# A nanobody against an ABM domain-containing protein

The target is an ABM domain-containing protein with this sequence: MVSLEFDLSTESESDAFFGAFFKFVEAASIQDADSISVRSDPAGDHLTKVVTFEDELQADQFKTYWTQRRRWLGL

The starting nanobody binder, numbered sequentially along its chain, is: QVQLQESGGGLVQPGGSLTLSCAASGYTSGILEMGWFRQAPGKENEGVAAIDWGDGETTYADSVKGRFTISRDNAKDTVYLRMNSLKPEDTAIYYCASQVFFRSTGAIENYWGQGTQVTVSS

This is the structural model for those sequences.
């Protein structure tokens, strides 16, 4: 399992991030919802998101997807 | 592979309208989203509008909200950017872009069109 941290700037970006995560899960046909997860960092900054992936390939896929989404959103 | 072909650019007066189109061909079943970026002379490339291929949700840059509308033709793998109330500041090369998911490799890749010029001047 691989975890990545994403530091977001605003609550609006946080909402867009969750939207992107769920769209990614649907598009990648991820059938086991327990195999990939997203949560806010409970220890501090609520704008830091931690995503846990099955492997590095899946982590790279989502990172690519989110990077382009950010560009369209102007973030 | 996905190929993107833009059309509809041109010269228009301030306050005028143009509609851009972008047709996708090739591996279109993997398209996740399509939209436009633009690049004005001496400026960085910026996002303009995008549409999600699954649910049709749209995204707009603040500078174009209320003036530009992105839409999709369900039958043609084509997106449109209707641009109204054009300003000189909208002058740029507009690039169609798409994110594509390849099931065989698991890759997500970005594709770009050749660009189409929009010029807004008196």
């Amino acid at each position: 399992m691989v975890s990545l941290e994403f530091d977001l700037s605003t609550e609006s970006e946080s909402d867009a991030f969750f939207g992107a995560f769920f769209k990614f899960v649907e598009a990648a046909s991820i059938q086991d919802a327990d195999s990939i997860s997203v949560r806010s960092d409970p220890a501090g900054d609520h704008l830091t998101k931690v995503v846990t992936f099955e492997d590095e390939l899946q982590a790279d896929q989502f990172k690519t997807y989110w990077t382009q989404r950010r560009r369209w959103l102007g973030l | 592979q996905v190929q993107l072909q833009e059309s509809g650019g041109g010269l228009v007066q301030p306050g005028g309208s143009l509609t851009l189109s972008c047709a996708a061909s090739g591996y279109t079943s993997g398209i996740l989203e399509m939209g436009w970026f633009r690049q004005a002379p001496g400026k960085e490339n910026e996002g303009v509008a995008a549409i999600d291929w699954g649910d049709g949700e749209t995204t707009y840059a603040d500078s174009v909200k209320g003036r530009f509308t992105i839409s999709r033709d369900n039958a043609k793998d084509t997106v449109y950017l209707r641009m109204n109330s054009l300003k000189p500041e909208d002058t740029a090369i507009y690039y169609c872009a798409s994110q594509v998911f390849f099931r065989s490799t698991g890759a997500i890749e970005n594709y770009w069109g050749q660009g189409t010029q929009v010029t807004v001047s008196s």

All structures and binding effects described here are model predictions, and experiments might show otherwise.

## The binder's loops at target Tyr65, Arg69 and Lys23

The first design makes the changes Leu32→Ser + Gln99→Asp + Phe101→Tyr in the binder. Leu32 in CDR1 and Gln99 in CDR3 both rest against target Tyr65, with Gln99 also bonding to its backbone and contacting target Gln68, while Phe101 lies on target Ala28. The target is predicted to find this binder a much looser partner than the start. No reliable pose emerges. Shorter, more polar side chains may leave Tyr65 poorly covered, but no single change can be blamed.

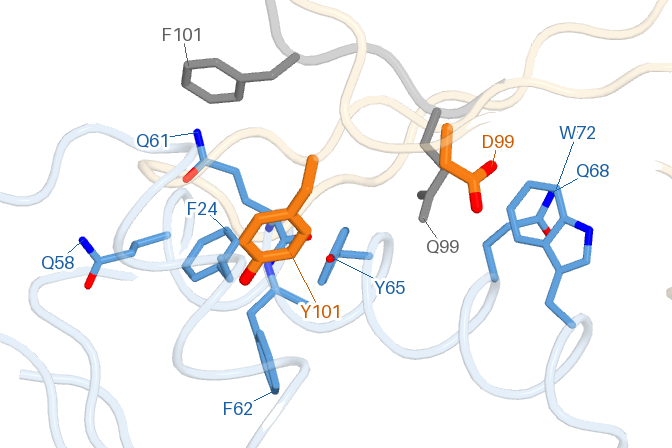
Gln99→Asp and Phe101→Tyr overlaid on the earlier pose near target Tyr65 and Gln68, with old side chains gray, new ones orange and target residues blue. Here and below, any dashes link polar atoms that lie close in one sampled model; some don't hold up in repeat predictions, and the text doesn't count them.

Thr59→Asp alters a CDR2 residue that hydrogen-bonds to target Arg69 and leans on target Leu73. Introduced into the starting binder, it is a predicted setback for binding. Asp59 forms a salt bridge with Arg69 and keeps the Leu73 contact, so the contacts alone do not explain the loss. A charge beside leucine may cost more in shed water than the bridge repays.

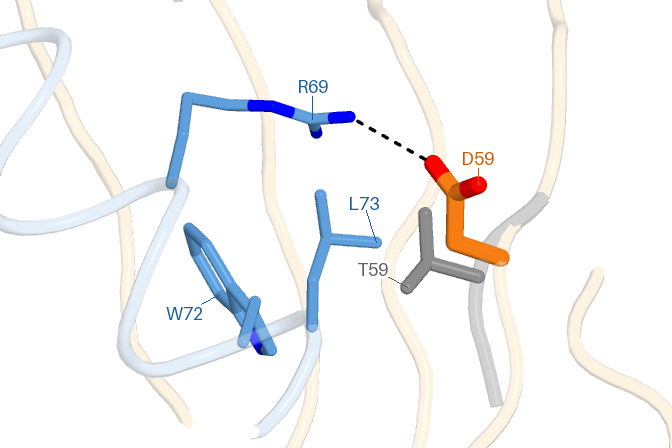
Thr59→Asp beside target Arg69, Trp72 and Leu73.

Asp52→Lys + Glu57→Gln + Thr59→Ser replaces that same threonine and two CDR2 acids that form salt bridges with target Lys23. With these in place, the binder is computed to fall far short of the start. The model cannot place it with confidence, plausibly because a negative patch facing Lys23 has given up acids and acquired a positive charge.

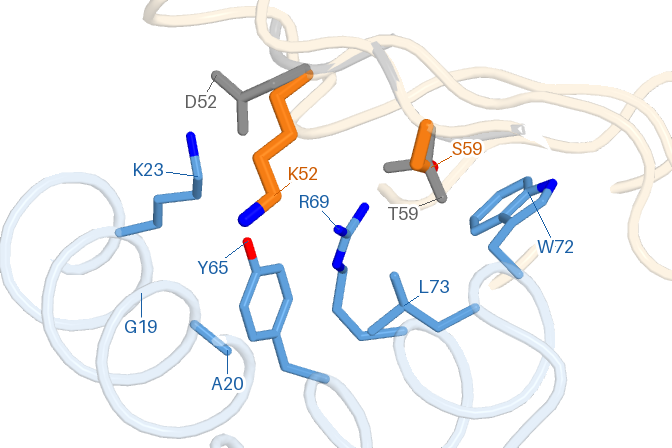
Thr59→Ser and Asp52→Lys overlaid on the earlier pose near target Lys23, Arg69 and Leu73.

Asp52→Ala changes only one of the binder's partners for target Lys23. The target is expected to find this a looser partner than the start. Ala52 still touches Lys23 but cannot pair with its charge. Elsewhere, binder Leu32 reaches target Ala27, Glu57 bridges to target Arg69, and Gln99 bonds to the backbone of target Thr64. These gains apparently do not replace the lost salt bridge.

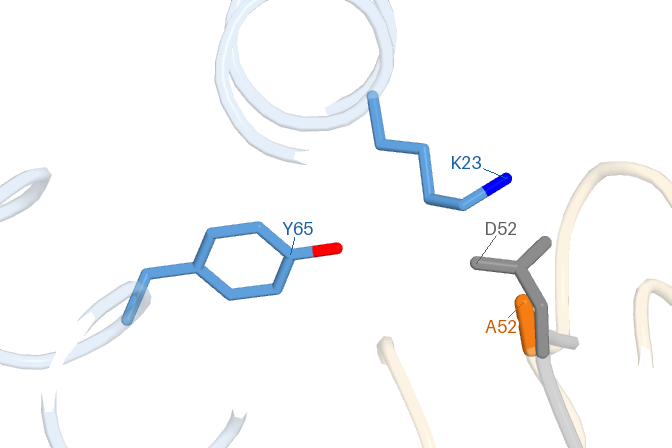
Asp52→Ala beside target Lys23 and Tyr65.

Leu32→Gln + Gln99→Arg + Gly106→Phe alters the binder's pair on target Tyr65 and a CDR3 glycine whose backbone bonds to target Gln61. The combination is a large predicted setback relative to the start, and it yields no dependable pose. Lost hydrophobic contact, a positive charge near target Arg69 and a stiffer loop are all possible causes.

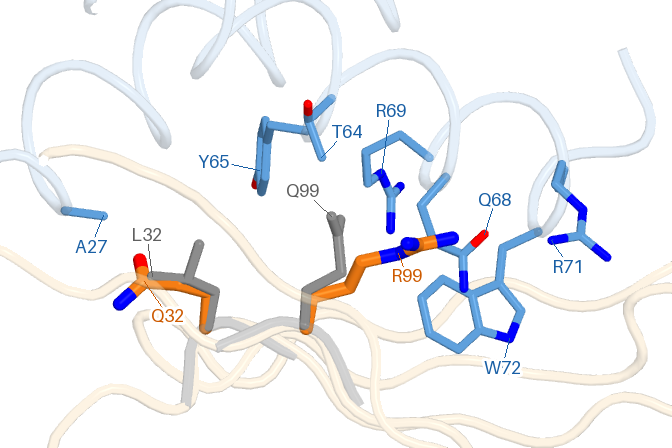
Gln99→Arg and Leu32→Gln overlaid on the earlier pose near target Tyr65, Gln68 and Arg69.

Asp52→Lys, now alone, reverses the charge of a binder residue paired with target Lys23. The binder appears, in the model, to underperform the start by a wide margin, with no credible pose. Reversal costs more than the alanine did, which suggests repulsion from Lys23, perhaps with crowding. This change could by itself account for the earlier triple CDR2 result.

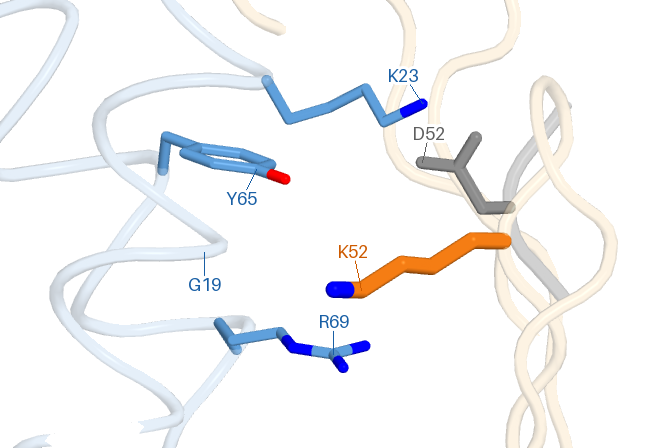
Asp52→Lys near target Lys23, Tyr65 and Arg69.

Asp55→His + Ala97→Met replaces another CDR2 acid bridged to target Lys23, along with an alanine at the base of CDR3 that sits against target Trp72. The target is predicted to hold this binder far more loosely than the start, which remains the best design so far. The pose is uncertain. Either the missing charge or added bulk against Trp72 could be responsible.

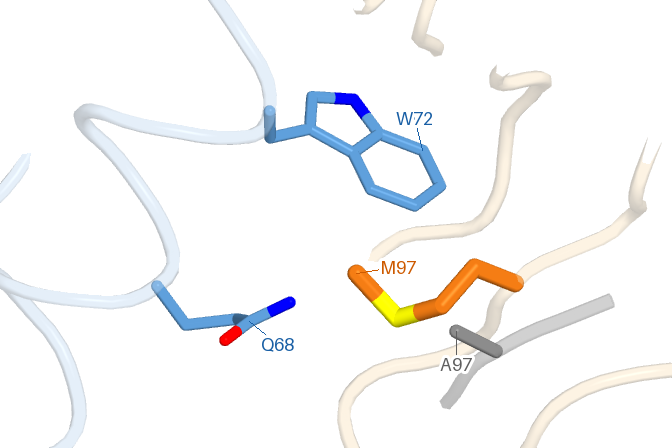
Ala97→Met near target Gln68 and Trp72.

## CDR3 along the helix bearing target Gln61

In Glu33→Asp + Arg103→Gln + Ile108→Leu, the original CDR1 glutamate bridges to target Arg69 and contacts target Trp72. In CDR3, Arg103 grazes target Ser29, and Ile108 lies against target Phe24, Gln61 and Thr64. Together the changes are a predicted improvement for binding, and this becomes the best design so far. Asp33 keeps the glutamate's contacts, Gln103 brushes target Ala27, Ala28 and Ser29, and Leu108 additionally reaches target Tyr65. Leucine's different branching may fit this surface better, although the credit cannot be divided.

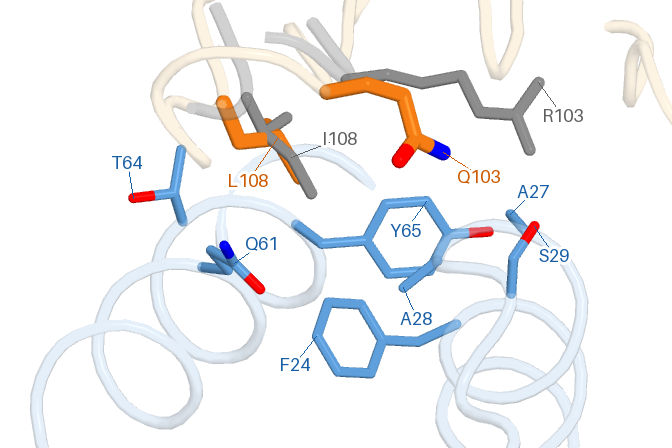
Ile108→Leu and Arg103→Gln near target Phe24, Ala28, Ser29, Gln61 and Tyr65.

Ala97→Met + Leu108→Ile revisits the alanine against target Trp72 and the leucine spanning target Phe24, Gln61, Thr64 and Tyr65. The modelled binder falls well below the best design so far and has no convincing pose. Since the starting binder docks with Ile108, suspicion falls mainly on Met97, which has now appeared in two poorly placed designs.

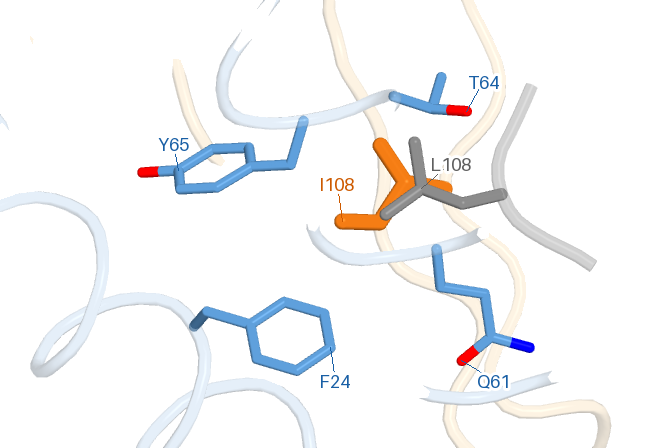
Leu108→Ile near target Phe24, Gln61, Thr64 and Tyr65.

Ala107→Ile enlarges a CDR3 residue that has no consistent contact with the target. The target is predicted to find this binder a tighter partner, and the change is carried forward. Ile107 lightly touches target Leu57 and Gln61, and the backbone hydrogen bond to Gln61 passes from binder Gly106 to Leu108. The gain probably reflects a little hydrophobic contact at the interface edge, a small shift of the loop, or both.

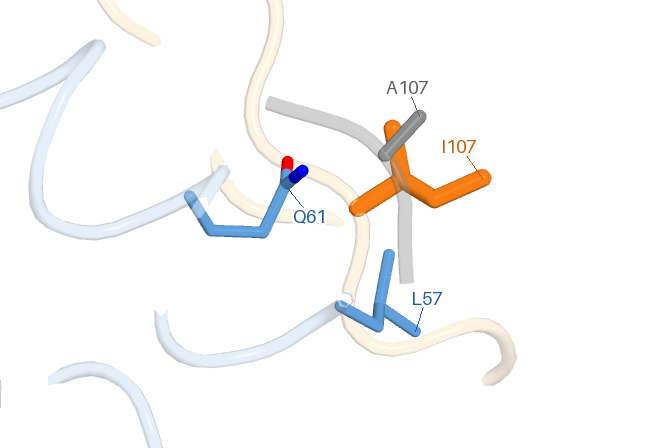
Ala107→Ile beside target Leu57 and Gln61.

Asp33→Glu + Gly106→Gln restores the original acid opposite target Arg69 and Trp72, and replaces a glycine that now only skims target Leu57 and Gln61. The pair is a computed improvement and gives the new best design so far. Glu33 keeps the salt bridge and the Trp72 contact while also lying along Arg69, and Gln106 grazes target Ala28 and Gln61. Binder Asn110 regains its hydrogen bond and packing with target Gln68, while Leu108 loses packing on Gln61. The longer acid may help, but either change could drive the gain.

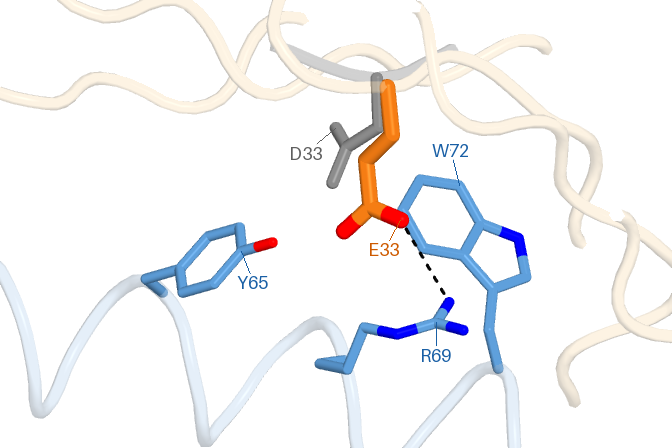
Asp33→Glu beside target Tyr65, Arg69 and Trp72.

## Around target Trp72 and the interface rim

Leu32→Phe + Ala50→Leu enlarges the leucine against target Ala27 and Tyr65 and a CDR2 alanine against target Trp72. With both in place, the binder is expected to trail the best design so far badly. It finds no well-defined pose, perhaps because one or both sites are already full.

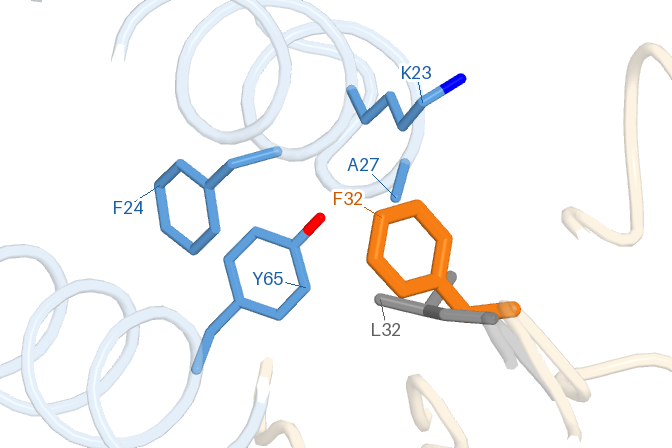
Leu32→Phe near target Lys23, Phe24, Ala27 and Tyr65.

Leu32→Trp + Gly35→Phe + Gln106→Phe puts aromatic rings in place of that same leucine, a CDR1 glycine at the fringe of target Trp72, and the glutamine near target Ala28 and Gln61. The target is predicted to find this a far looser partner. No trustworthy pose results, and crowding is a plausible cause. A glycine's light contact need not mean spare room, since its small size may be what admits the tryptophan.

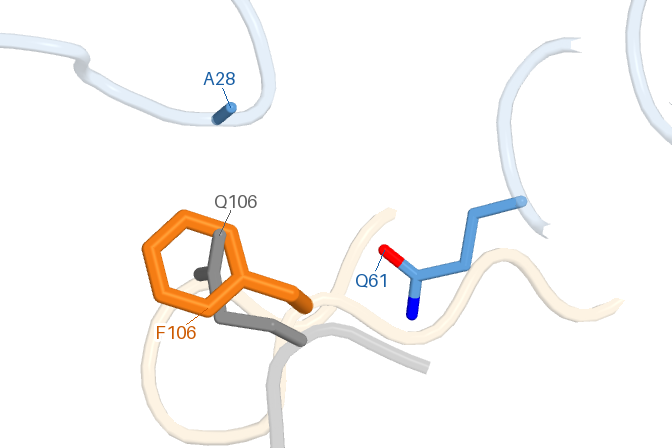
Gln106→Phe near target Ala28 and Gln61.

Ala50→His + Glu57→Asp + Gln106→Glu changes the binder's alanine on target Trp72, an acid bridged to target Lys23, and the glutamine near target Ala28 and Gln61. The set is a major predicted setback. His50 still contacts Trp72, the shorter Asp57 has no steady partner, and Glu106 skims target Leu57 and Gln61. Binder Asp52 gains a bridge to target Arg69 and Leu108 packs against Gln61 again, but Asn110 loses its bond to target Gln68 and framework Trp112 leaves target Arg71. This pattern suggests a shifted binder, possibly displaced by the histidine.

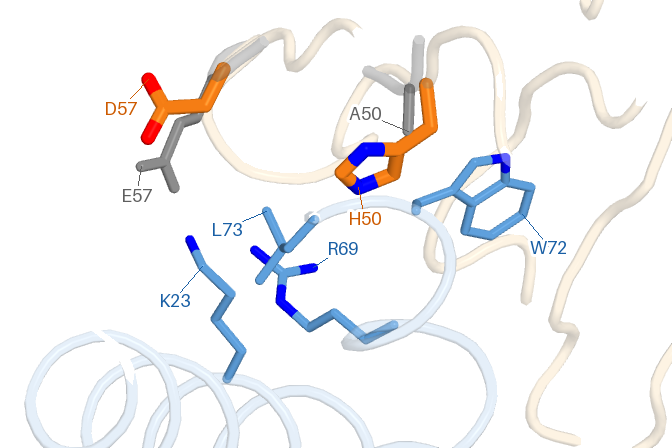
Ala50→His and Glu57→Asp near target Lys23, Arg69, Trp72 and Leu73.

Ala97→Gln changes only the alanine at the base of CDR3, against target Trp72. The modelled binder performs far below the best design so far and cannot be placed reliably. Polar glutamine alone thus reproduces the result of both designs containing hydrophobic methionine, which points to size as the likely problem.

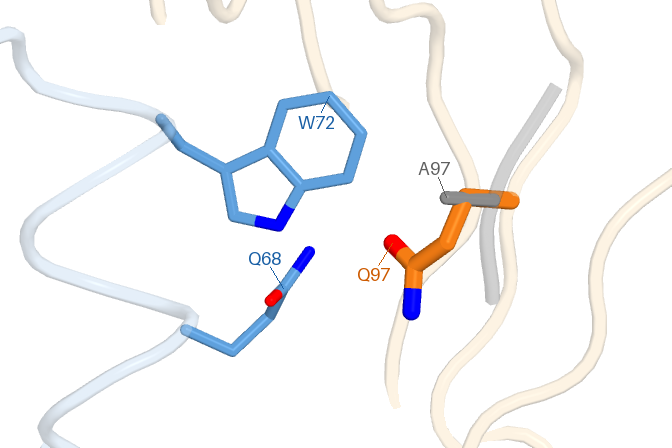
Ala97→Gln near target Gln68 and Trp72.

Gly35→Val + Asp52→Asn + Leu108→Glu replaces the glycine beside target Trp72, an acid paired with target Lys23, and the leucine that contacts target Thr64 and Tyr65 and bonds through its backbone to target Gln61. The target is expected to bind this design much more loosely, and no secure pose is found. Each change is a plausible liability: added bulk, a neutralized acid, and a charge at a packing site.

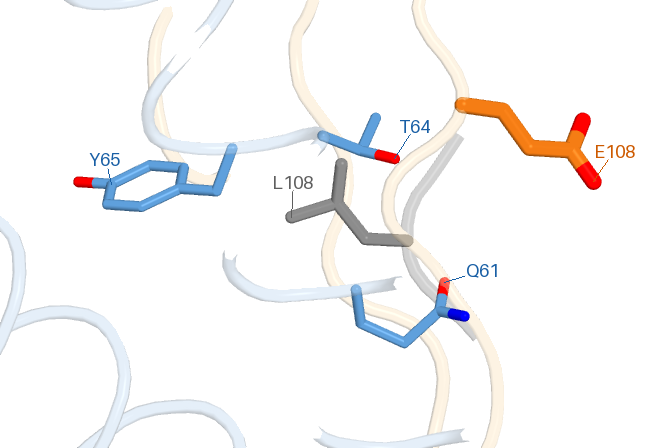
Leu108→Glu overlaid on the earlier pose near target Gln61, Thr64 and Tyr65.

Met34→Ile exchanges a CDR1 residue that has only marginal contact with target Trp72. It is a predicted neutral change for binding and is not carried forward. Ile34 is just as peripheral, probably because this side chain points into the nanobody's own core.

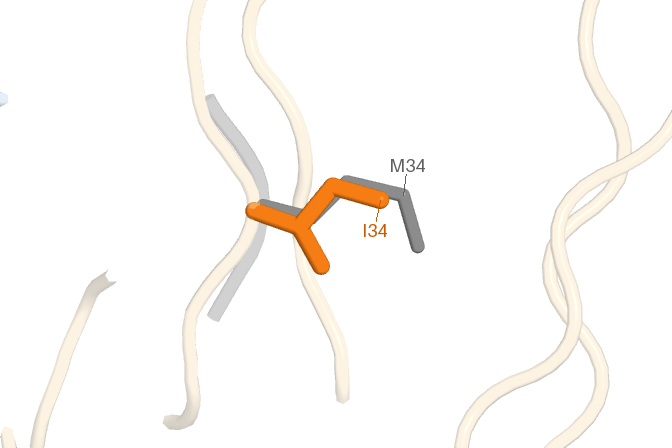
Met34→Ile, with no target residue close enough to be drawn.

Glu57→Val + Thr105→Ile replaces an acid bridged to target Lys23 and a CDR3 threonine that brushes target Leu57. With these in place, the binder is computed to underperform the best design so far. Neither new residue holds a steady contact. Binder Gln103 also loses a hydrogen bond to the backbone of target Ala27, though Leu108 regains packing on target Gln61. The lost salt bridge is a likely contributor, but it is not tested alone.

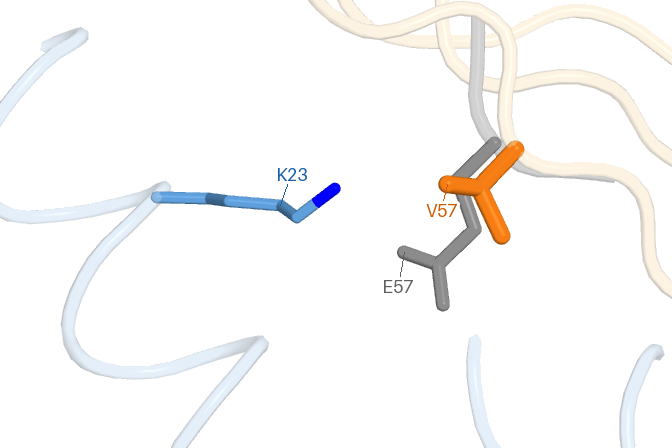
Glu57→Val near target Lys23.

Ala97→Thr + Gln99→Ser changes the alanine on target Trp72 and the glutamine that contacts target Tyr65 and Gln68. The target is predicted to find this a much looser partner, again without a dependable pose. Even threonine may be too large at position 97, and serine is probably too short to keep the bond to the Tyr65 backbone.

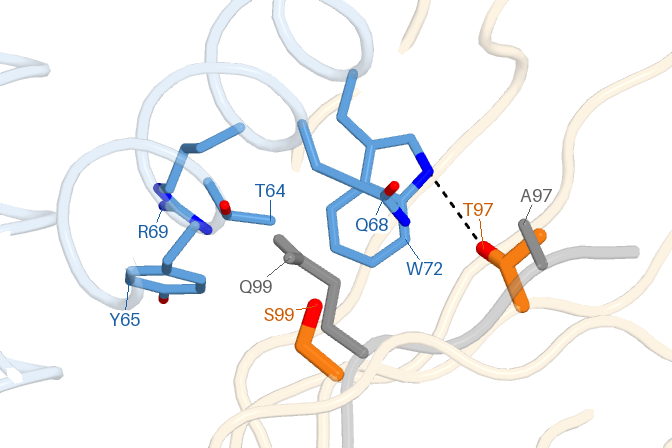
Gln99→Ser and Ala97→Thr overlaid on the earlier pose near target Tyr65, Gln68 and Trp72.

## The complex as a whole

The best design overall carries Arg103→Gln + Gly106→Gln + Ala107→Ile + Ile108→Leu, all in CDR3. It is predicted to bind far better than the start, with moderate confidence in the modelled interface.

Its sequence is: QVQLQESGGGLVQPGGSLTLSCAASGYTSGILEMGWFRQAPGKENEGVAAIDWGDGETTYADSVKGRFTISRDNAKDTVYLRMNSLKPEDTAIYYCASQVFFQSTQILENYWGQGTQVTVSS

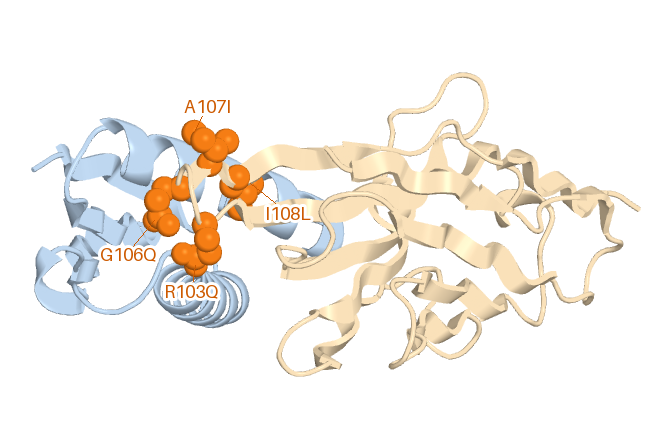
The final complex, with the target pale blue, the binder pale orange and side chains that differ from the start shown as orange spheres.

The predictions favor a binder that leaves room for target Trp72. Small residues line this site (Gly35, Ala50 and Ala97), alongside framework Phe37 and backbone hydrogen bonds from Trp36 and Ala49. Every design that enlarges one of the small residues fares much worse, though only position 97 is tested alone.

They also favor acids opposite the target's positive charges: Asp52, Asp55 and Glu57 at Lys23, and Glu33 at Arg69. The evidence is clearest for Asp52. An extra acid is not automatically useful, as position 59 prefers threonine to aspartate.

Around target Tyr65, the favored binder has Leu32, Leu108 and the hydrogen-bonding Gln99, while Asn110 engages target Gln68 and framework Asn45 and Trp112 meet target Arg71. The room for predicted gains lies mainly along CDR3, where Gln103 bonds to the backbone of target Ala27 and hydrophobic Ile107 settles against target Leu57. The changes to avoid are added bulk around target Trp72, lost or reversed charge opposite target Lys23 and, less certainly, replacement of the binder's Leu32 or Gln99.